Q: Which surface of the target, an OST-HTH/LOTUS domain-containing protein from Pseudomonadota, does this nanobody cover?

The target sequence: MRGWLSSNTTDTKPPFPANFLLAALEQSSDEAGWAQLGTFGSYLTKLQPDFDSRLYGYKKLSDLVKAKTELFLTEERLAPGSTLKVLYLRAKQ

The starting nanobody: EVKLVESGGGLVQPGGSLRLSCAASGSISSLFFMGWYRQTPGKQRDLVADISRKGITIYGDSVKGRFTISRDNTKNTVYLQMNSLKPEDTAVYYCYGVGKGLKSYWGQGTQVTVSS

Predicted structure:
Amino acid sequence: MRGWLSSNTTDTKPPFPANFLLAALEQSSDEAGWAQLGTFGSYLTKLQPDFDSRLYGYKKLSDLVKAKTELFLTEERLAPGSTLKVLYLRAKQ
Amino acid sequence: EVKLVESGGGLVQPGGSLRLSCAASGSISSLFFMGWYRQTPGKQRDLVADISRKGITIYGDSVKGRFTISRDNTKNTVYLQMNSLKPEDTAVYYCYGVGKGLKSYWGQGTQVTVSS
């Protein structure tokens, strides 16, 4: 069990892991700096299997990413031939 | 491949200060971020602070306002300035970094003891 979650105690919350998220984003981004949310989520799970957006007050990873406008820019794109929207993100700055 | 070497630990009285250094083999710009975790006996490692190569800093709540993380690209080193030290800061401090391929690197640890 990874120590960043402090799984043996419930009296402190881990700090928001901005640099961890930005590293996963950089690794999952295309040449233009954009990553699909699903790809980004997969890299997060590889790096930290215990990561859970609910520890930081968000039901879904997409909610976390949309809320952290100081870290992320987001863009919803339609898949070809579909009404399904796919969320993309990149690092702000 | 990156190797991380900590230095600067030791014994200090409450209210005192210490400065930890973490030197990286190769360029620290090859790491997305670096920082420190600390561990007391019988407990999990807790994040103390980290800093990205763009200068974004994160601090654990218990050290915010007392500790400052910084980086010096010319010395290929990340520093942790620890002020107003308390007995509860006593721990082994491990340098930590994440690089390309999301590979994690850990130092061997340096003991910090805050005791009167």
């Amino acid at each position: 069990m990874r120590g960043w979650l402090s799984s043996n105690t419930t009296d402190t919350k881990p700090p928001f892991p901005a640099n961890f998220l930005l590293a996963a984003l950089e690794q999952s981004s295309d040449e233009a700096g954009w990553a699909q949310l699903g790809t980004f989520g997969s890299y997060l799970t590889k790096l930290q299997p215990d990561f859970d957006s609910r520890l930081y007050g968000y039901k879904k990873l997409s909610d976390l990413v949309k809320a952290k406008t100081e870290l992320f820019l987001t863009e919803e794109r339609l898949a070809p031939g579909s009404t399904l929207k796919v969320l993309y993100l990149r690092a702000k700055q | 491949e990156v190797k991380l070497v900590e230095s600067g630990g030791g014994l200090v009285q409450p209210g005192g200060s210490l400065r930890l250094s973490c030197a990286a083999s190769g360029s620290i710009s090859s790491l997305f971020f670096m920082g420190w975790y600390r561990q007391t006996p019988g407990k999990q490692r807790d994040l103390v602070a980290d800093i990205s190569r763009k200068g974004i800093t994160i601090y654990g709540d218990s050290v915010k306002g007392r500790f400052t993380i910084s980086r010096d690209n010319t010395k290929n080193t990340v520093y942790l300035q620890m002020n107003s030290l308390k007995p509860e800061d006593t721990a082994v401090y491990y340098c930590y970094g994440v690089g390309k391929g999301l590979k994690s690197y850990w130092g061997q640890g340096t003991q910090v003891t805050v005791s009167s």

A: It covers a largely helical face: target residues A18 to Q27, the nearby Y43 and L47, and P15 in a loop. Numbering runs sequentially along each chain, with no antibody scheme. Every structure and binding outcome here is a prediction from modelled complexes, not a measurement. Each round makes swaps in the binder and compares the result with the parent sequence, the best design up to that point.

Q: Does I56G+L102Y reduce binding to the target?

A: Yes, predicted binding falls sharply. In the parent, CDR2's I56 lies against target N19 and hydrogen-bonds to it through the backbone, while CDR3's L102 nestles among target A23, Q27, Y43 and L47. Glycine removes one side chain and tyrosine enlarges the other. The variant has no reliable placement, and this round cannot separate the two swaps.

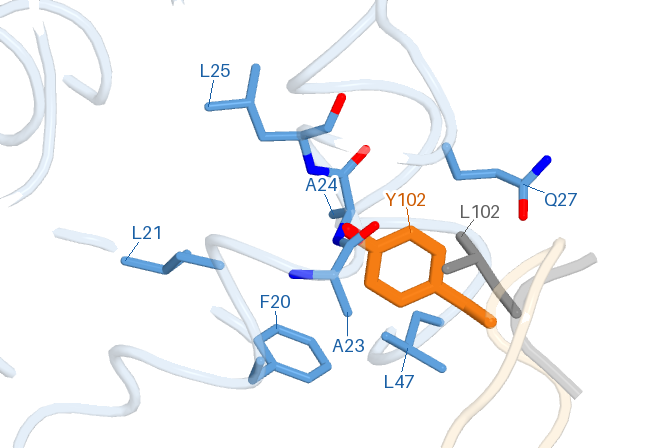
L102Y overlaid on the parent's pose near target A23, Q27 and L47, with the old side chain gray, the new one orange and target residues blue. These views use one predicted model apiece and draw its polar contacts as dashes; the text goes by what most predictions agree on, which may be fewer bonds.

Q: Does F33Y+L102M improve binding, or is it a liability?

A: Neither; it's predicted to be about neutral, so the parent stays. In CDR1, Y33 keeps the phenylalanine's contacts with target N19, F20 and A23. The flexible M102 gains target F20 and A24 but leaves Y43. Binder F32 picks up target Q27, while binder V98 loses target L47. These gains and losses may simply cancel.

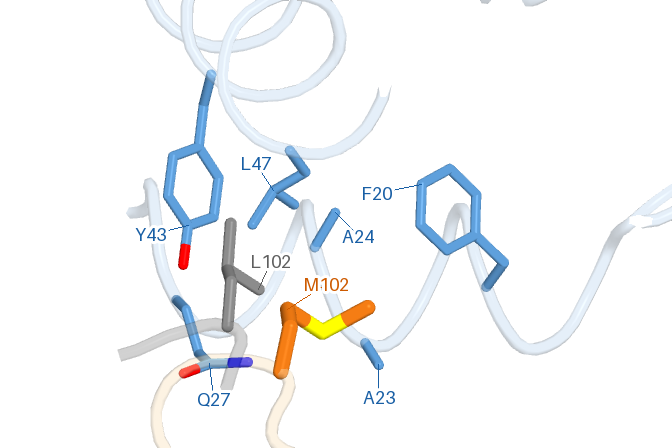
L102M among target F20, A23, A24, Q27, Y43 and L47.

Q: How would you rate S52T+Y59M?

A: Very harmful, by the prediction. In the parent's CDR2, S52 only grazes target N19 and Y59 only grazes target P15, yet the variant finds no dependable binding position. Such light contacts don't explain so large a loss.

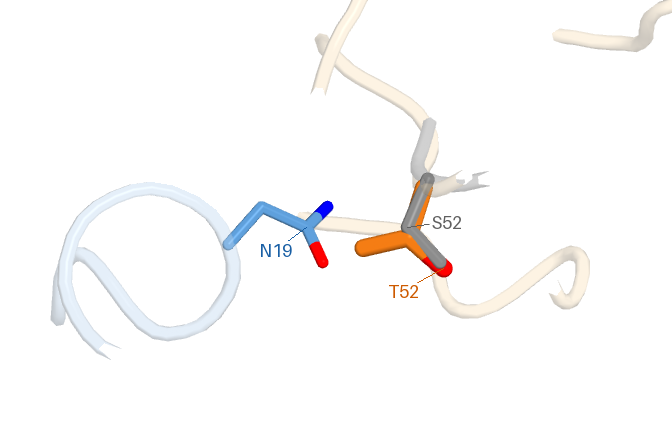
S52T overlaid on the parent's pose beside target N19.

Q: Is binding impaired by G101I?

A: Yes, badly impaired in the model. This CDR3 position hydrogen-bonds to target Q27 through its backbone both before and after, but the nanobody shifts on the target. Glycine allows tight turns and close approaches, so a branched side chain may strain the loop or crowd the interface.

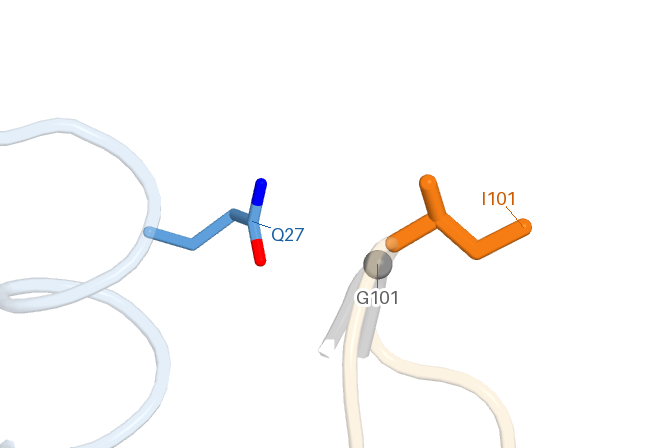
G101I next to target Q27.

Q: Is D50P likely to be harmful to binding?

A: Yes, it's predicted to be very harmful. Binder D50, at the start of CDR2, hydrogen-bonds to target N19. Proline's side chain cannot make that bond, and its ring may also distort the strand. No convincing complex emerges.

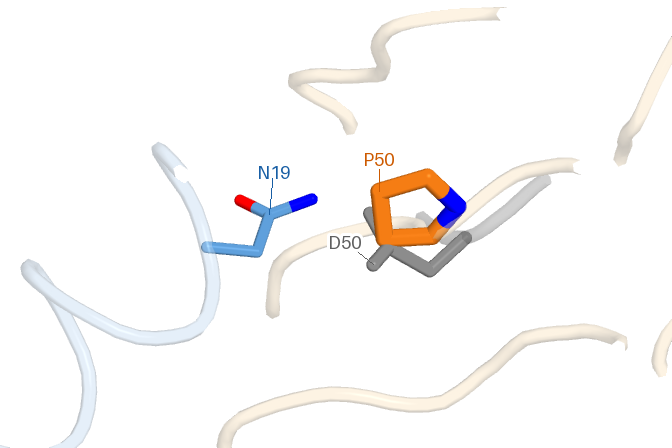
D50P overlaid on the parent's pose beside target N19.

Q: Does F33L+G101N reduce binding?

A: Yes, the predicted drop is large, and the binder's placement becomes uncertain. Leucine replaces the flat ring that covers target N19, F20 and A23, and asparagine adds a side chain to the glycine by target Q27. That fits a need for glycine at 101, but either swap could be responsible.

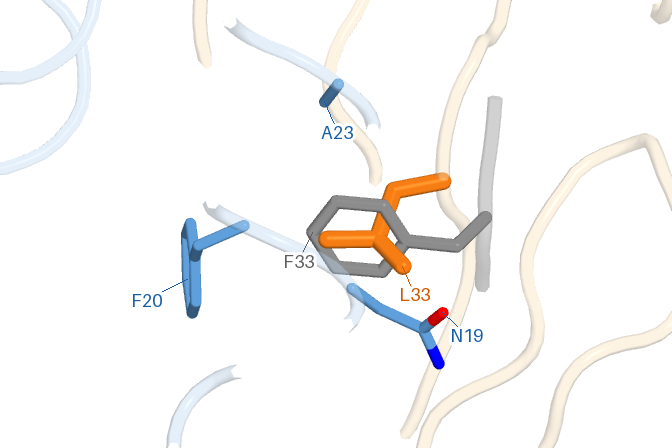
F33L with target N19, F20 and A23.

Q: Is I56R+I58G an improvement or a liability?

A: It's a predicted liability. R56 keeps the backbone bond to target N19, but its long side chain rests on target L22 and L71 instead. In the same loop, I58 sits on target P15 and A18, whereas G58 makes no lasting contact. Binder F32 gains target Q27. Uncovering the nonpolar patch plausibly costs more than the new contacts return, though neither swap is isolated.

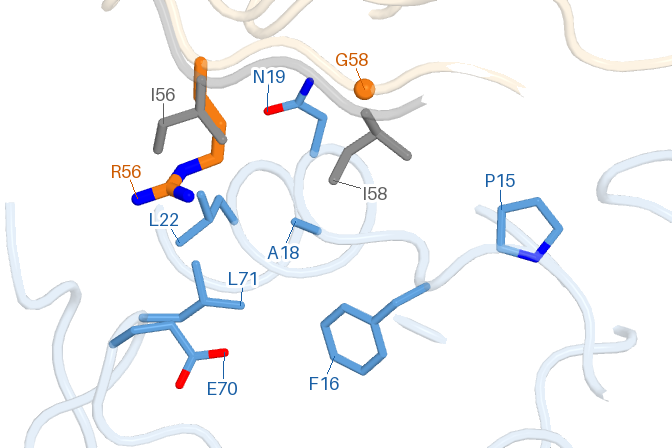
I56R+I58G with target P15, A18, N19, L22 and L71.

Q: How does F32L+L102V rate?

A: Harmful, according to the model. CDR1's F32 lies across target A23 and E26, but leucine reaches only A23. The shorter V102 gives up target A23 and Q27, touching Y43, K46 and L47. The salt bridge from binder R53 to target E26 also disappears. Together, the smaller side chains seem to loosen the hold on this helix.

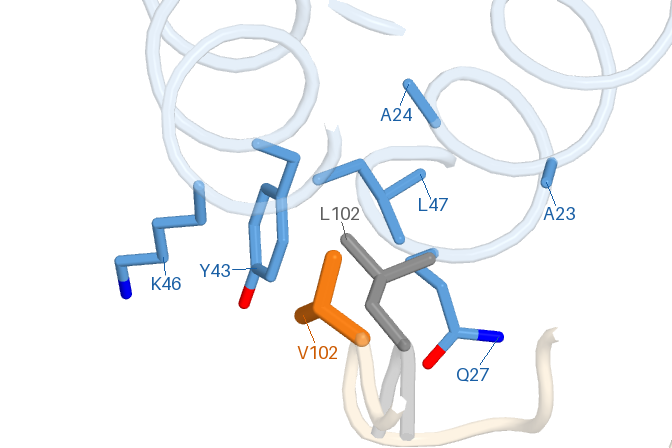
L102V near target A23, Q27, Y43, K46 and L47.

Q: Is binding impaired by D50T+S52Y?

A: Yes, the prediction is much worse, with no trustworthy pose. Both positions face target N19. Threonine may be too short to reproduce D50's hydrogen bond, and tyrosine puts a large ring where a small serine fits. Either could disrupt the site.

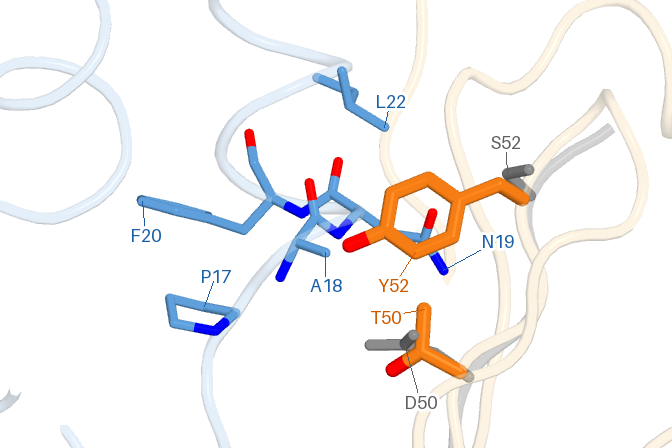
D50T+S52Y overlaid on the parent's pose near target A18, N19, F20 and L22.

Q: Is F32E+V98I likely to hurt?

A: Yes, it's expected to hurt greatly, and the model cannot place the binder with confidence. Glutamate replaces the ring against target A23 and E26, putting like charges close together. Isoleucine adds bulk where CDR3's V98 meets target L47. Repulsion is a plausible cause, but crowding cannot be excluded.

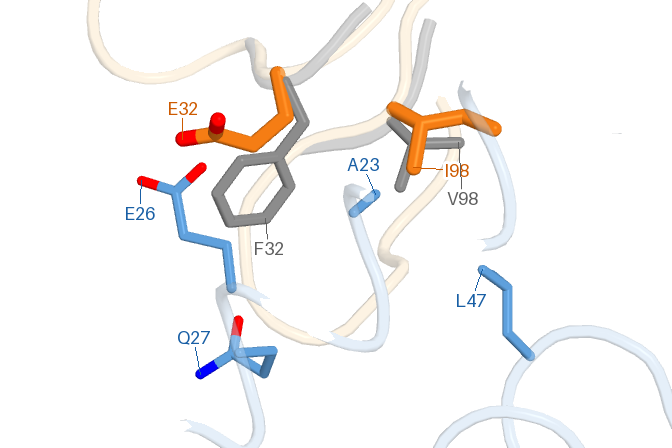
F32E+V98I overlaid on the parent's pose with target A23, E26, Q27 and L47.

Q: Does L102Y on its own reduce binding?

A: Yes, it greatly reduces predicted binding. Tyrosine keeps target Q27, Y43 and L47 and adds K46, but loses A23. Binder F32 gains target Q27, while binder I56 stops resting on target N19. The rigid ring probably fits poorly between the helices. This swap could account for the first round's loss, leaving the effect of I56G unknown.

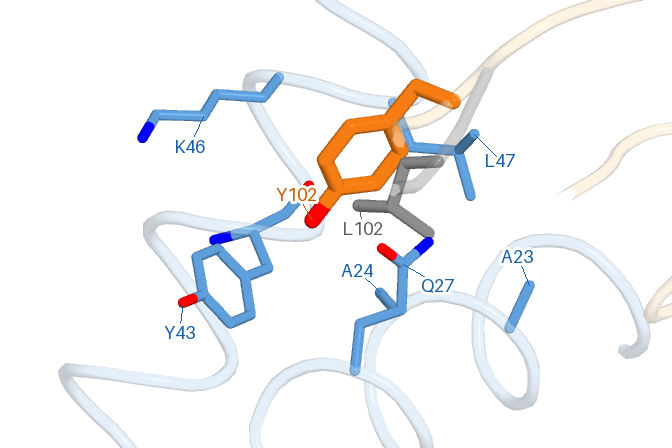
L102Y near target A23, Q27, Y43, K46 and L47.

Q: Does K54R+I58V improve binding, or is it a liability?

A: It improves predicted binding and becomes the parent sequence. CDR2's K54 has no stable contact, whereas R54 hydrogen-bonds to the backbone of target K92, near the chain's end. Arginine's long reach and guanidinium group suit an exposed carbonyl. V58 stays on target P15 but lets go of A18. The new bond is an appealing explanation, though the gain belongs to the pair.

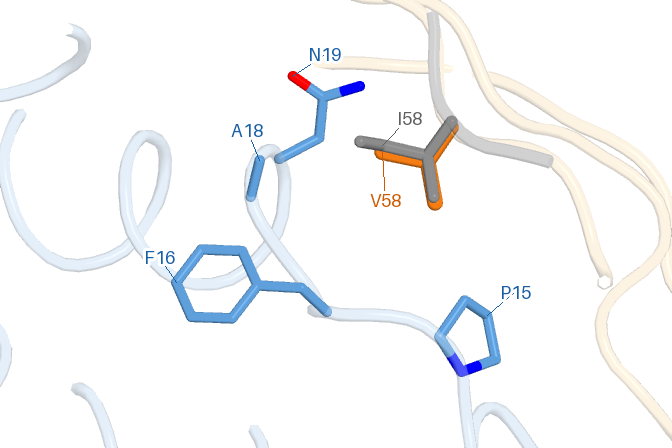
I58V with target P15, F16, A18 and N19.

Q: How would you rate S52N?

A: Beneficial in the model, and it is carried forward. Where serine only brushes target N19, asparagine lies against it and forms a hydrogen bond. Its amide can both donate and accept, which suits another asparagine. Binder D50 now also presses on N19, and binder V58 reaches target A18, suggesting that CDR2 seats more snugly.

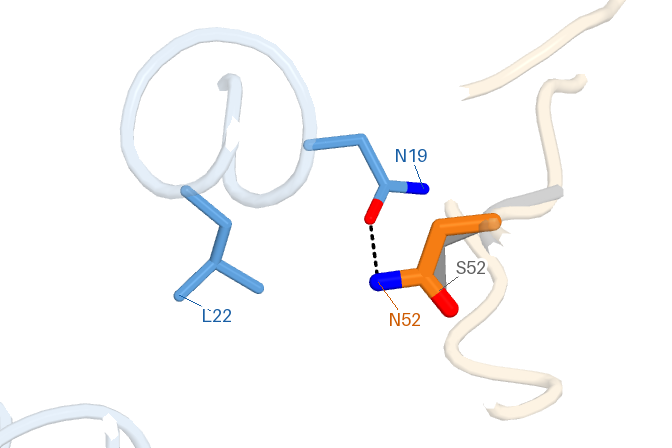
S52N beside target N19 and L22.

Q: Is binding impaired by N52Y?

A: Yes, severely, by the prediction. Tyrosine replaces the amide that bonds to target N19, and no reliable complex remains. Since the small serine is tolerated here, excess bulk is a likelier cause than the missing bond alone. Tyrosine might therefore also explain the D50T+S52Y result.

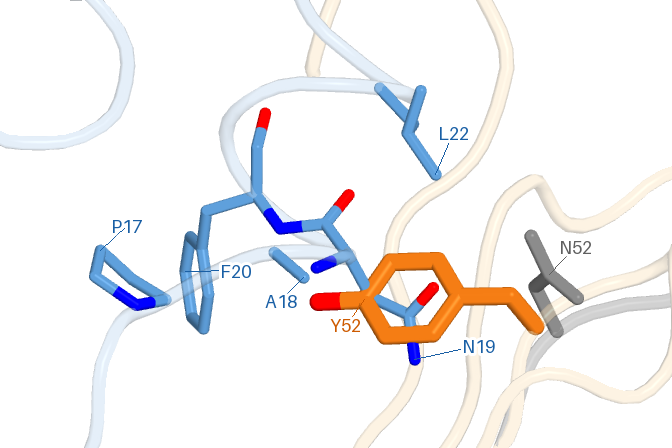
N52Y overlaid on the parent's pose near target A18, N19, F20 and L22.

Q: Is F33A+R54Y likely to be harmful?

A: Yes, the computed loss is large, with no settled placement. Alanine strips away the ring covering target N19, F20 and A23, and tyrosine replaces the arginine that reaches the target's tail at Q93. A gap in the middle of the interface could be costly, but both swaps may contribute.

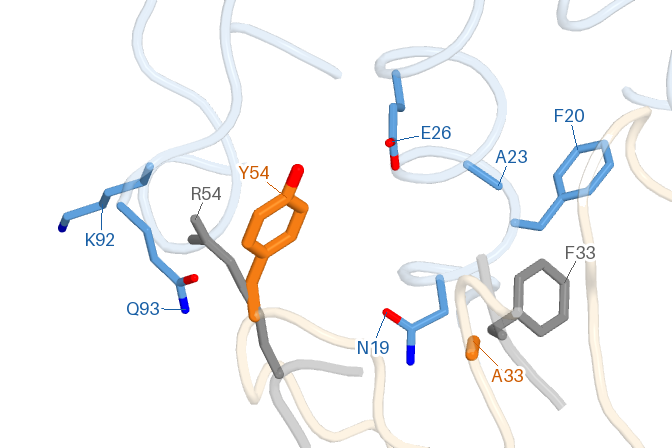
F33A+R54Y with target N19, F20, A23, E26, K92 and Q93.

Q: Does F32Y+L102M reduce binding?

A: No, it increases predicted binding, and this becomes the parent sequence. Y32 keeps the ring's contacts with target A23 and E26, and now also touches and hydrogen-bonds to Q27. M102 retains all of leucine's partners and adds target F20 and A24, although binder Y96 loses F20. L102M is neutral alongside F33Y, which hints that Y32 matters, but the backgrounds differ and neither swap is tested alone.

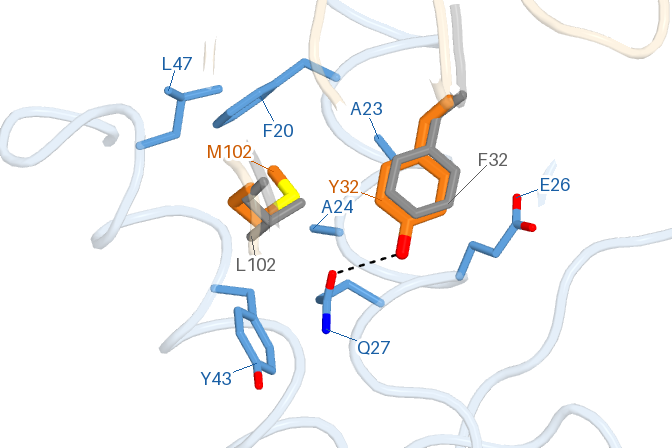
F32Y+L102M with target F20, A23, A24, E26, Q27, Y43 and L47.

Q: Is D50N+R54Y an improvement or a liability?

A: A liability, as modelled. N50 still hydrogen-bonds to target N19 but loses aspartate's close packing there. R54 bonds to the backbone of target K92 and Q93, whereas Y54 merely skims target E26. Binder V58 also loses target A18. Both swaps give up contacts, so the blame cannot be divided. Because the complex survives with Y54 here, F33A looks the likelier cause of the earlier collapse.

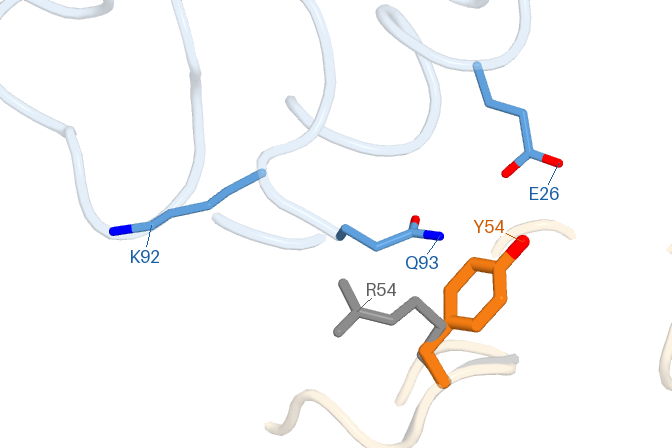
R54Y with target E26, K92 and Q93.

Q: How does F33R+I56L rate?

A: Very harmful, the model predicts, and it finds no credible pose. Arginine brings a charge to the spot where F33 covers target N19, F20 and A23, a largely nonpolar surface. Position 56 bonds to target N19 through its backbone, which leucine could in principle still do. F33R is thus the stronger suspect, though it isn't isolated.

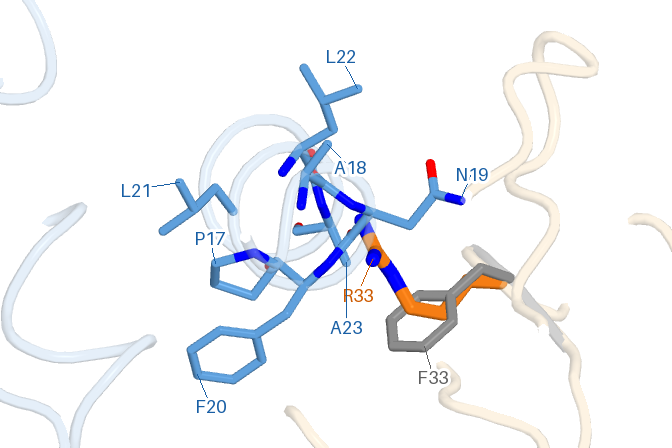
F33R overlaid on the parent's pose near target N19, F20, L22 and A23.

Q: Which design comes out best overall?

A: The one carrying F32Y+S52N+K54R+I58V+L102M. Its predicted binding is far better than the starting nanobody's, and its interface is modelled with confidence.

Its sequence: EVKLVESGGGLVQPGGSLRLSCAASGSISSLYFMGWYRQTPGKQRDLVADINRRGITVYGDSVKGRFTISRDNTKNTVYLQMNSLKPEDTAVYYCYGVGKGMKSYWGQGTQVTVSS

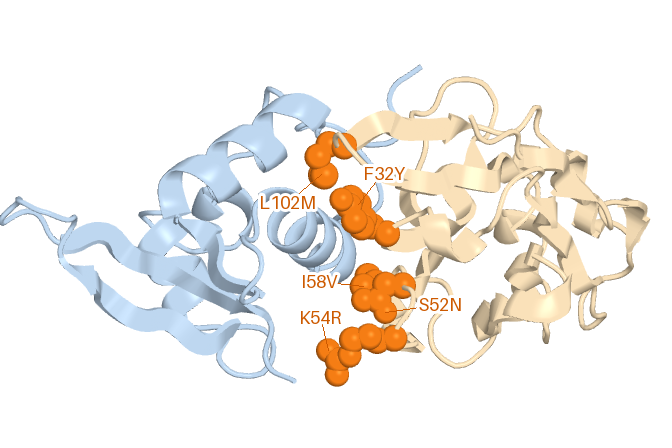
The whole final complex, with the target pale blue, the binder pale orange and the side chains that differ from the start as orange spheres.

Q: What does this target want from a binder?

A: The predictions favor compact polar side chains around target N19, namely binder D50 and N52, backed by the backbone bond from position 56. Along the same helix they favor aromatic rings: phenylalanine or perhaps tyrosine at 33 over target F20 and A23, and tyrosine at 32 reaching target Q27. Binder 102 suits a flexible nonpolar chain, leucine or methionine, between target A23, Y43 and L47, with glycine beside it at 101.

At the edges, the best design uses R53 to pair with target E26, R54 to reach the backbone of target K92 and Q93, and a nonpolar residue at 58 over target P15 and A18.

The clearest things to avoid, each predicted to be harmful alone, are proline at 50, tyrosine at 52 or 102, and isoleucine at 101. The predictions also disfavor small or charged replacements for the rings at 32 and 33, glycine at 58 and tyrosine at 54, though that evidence comes only from paired swaps.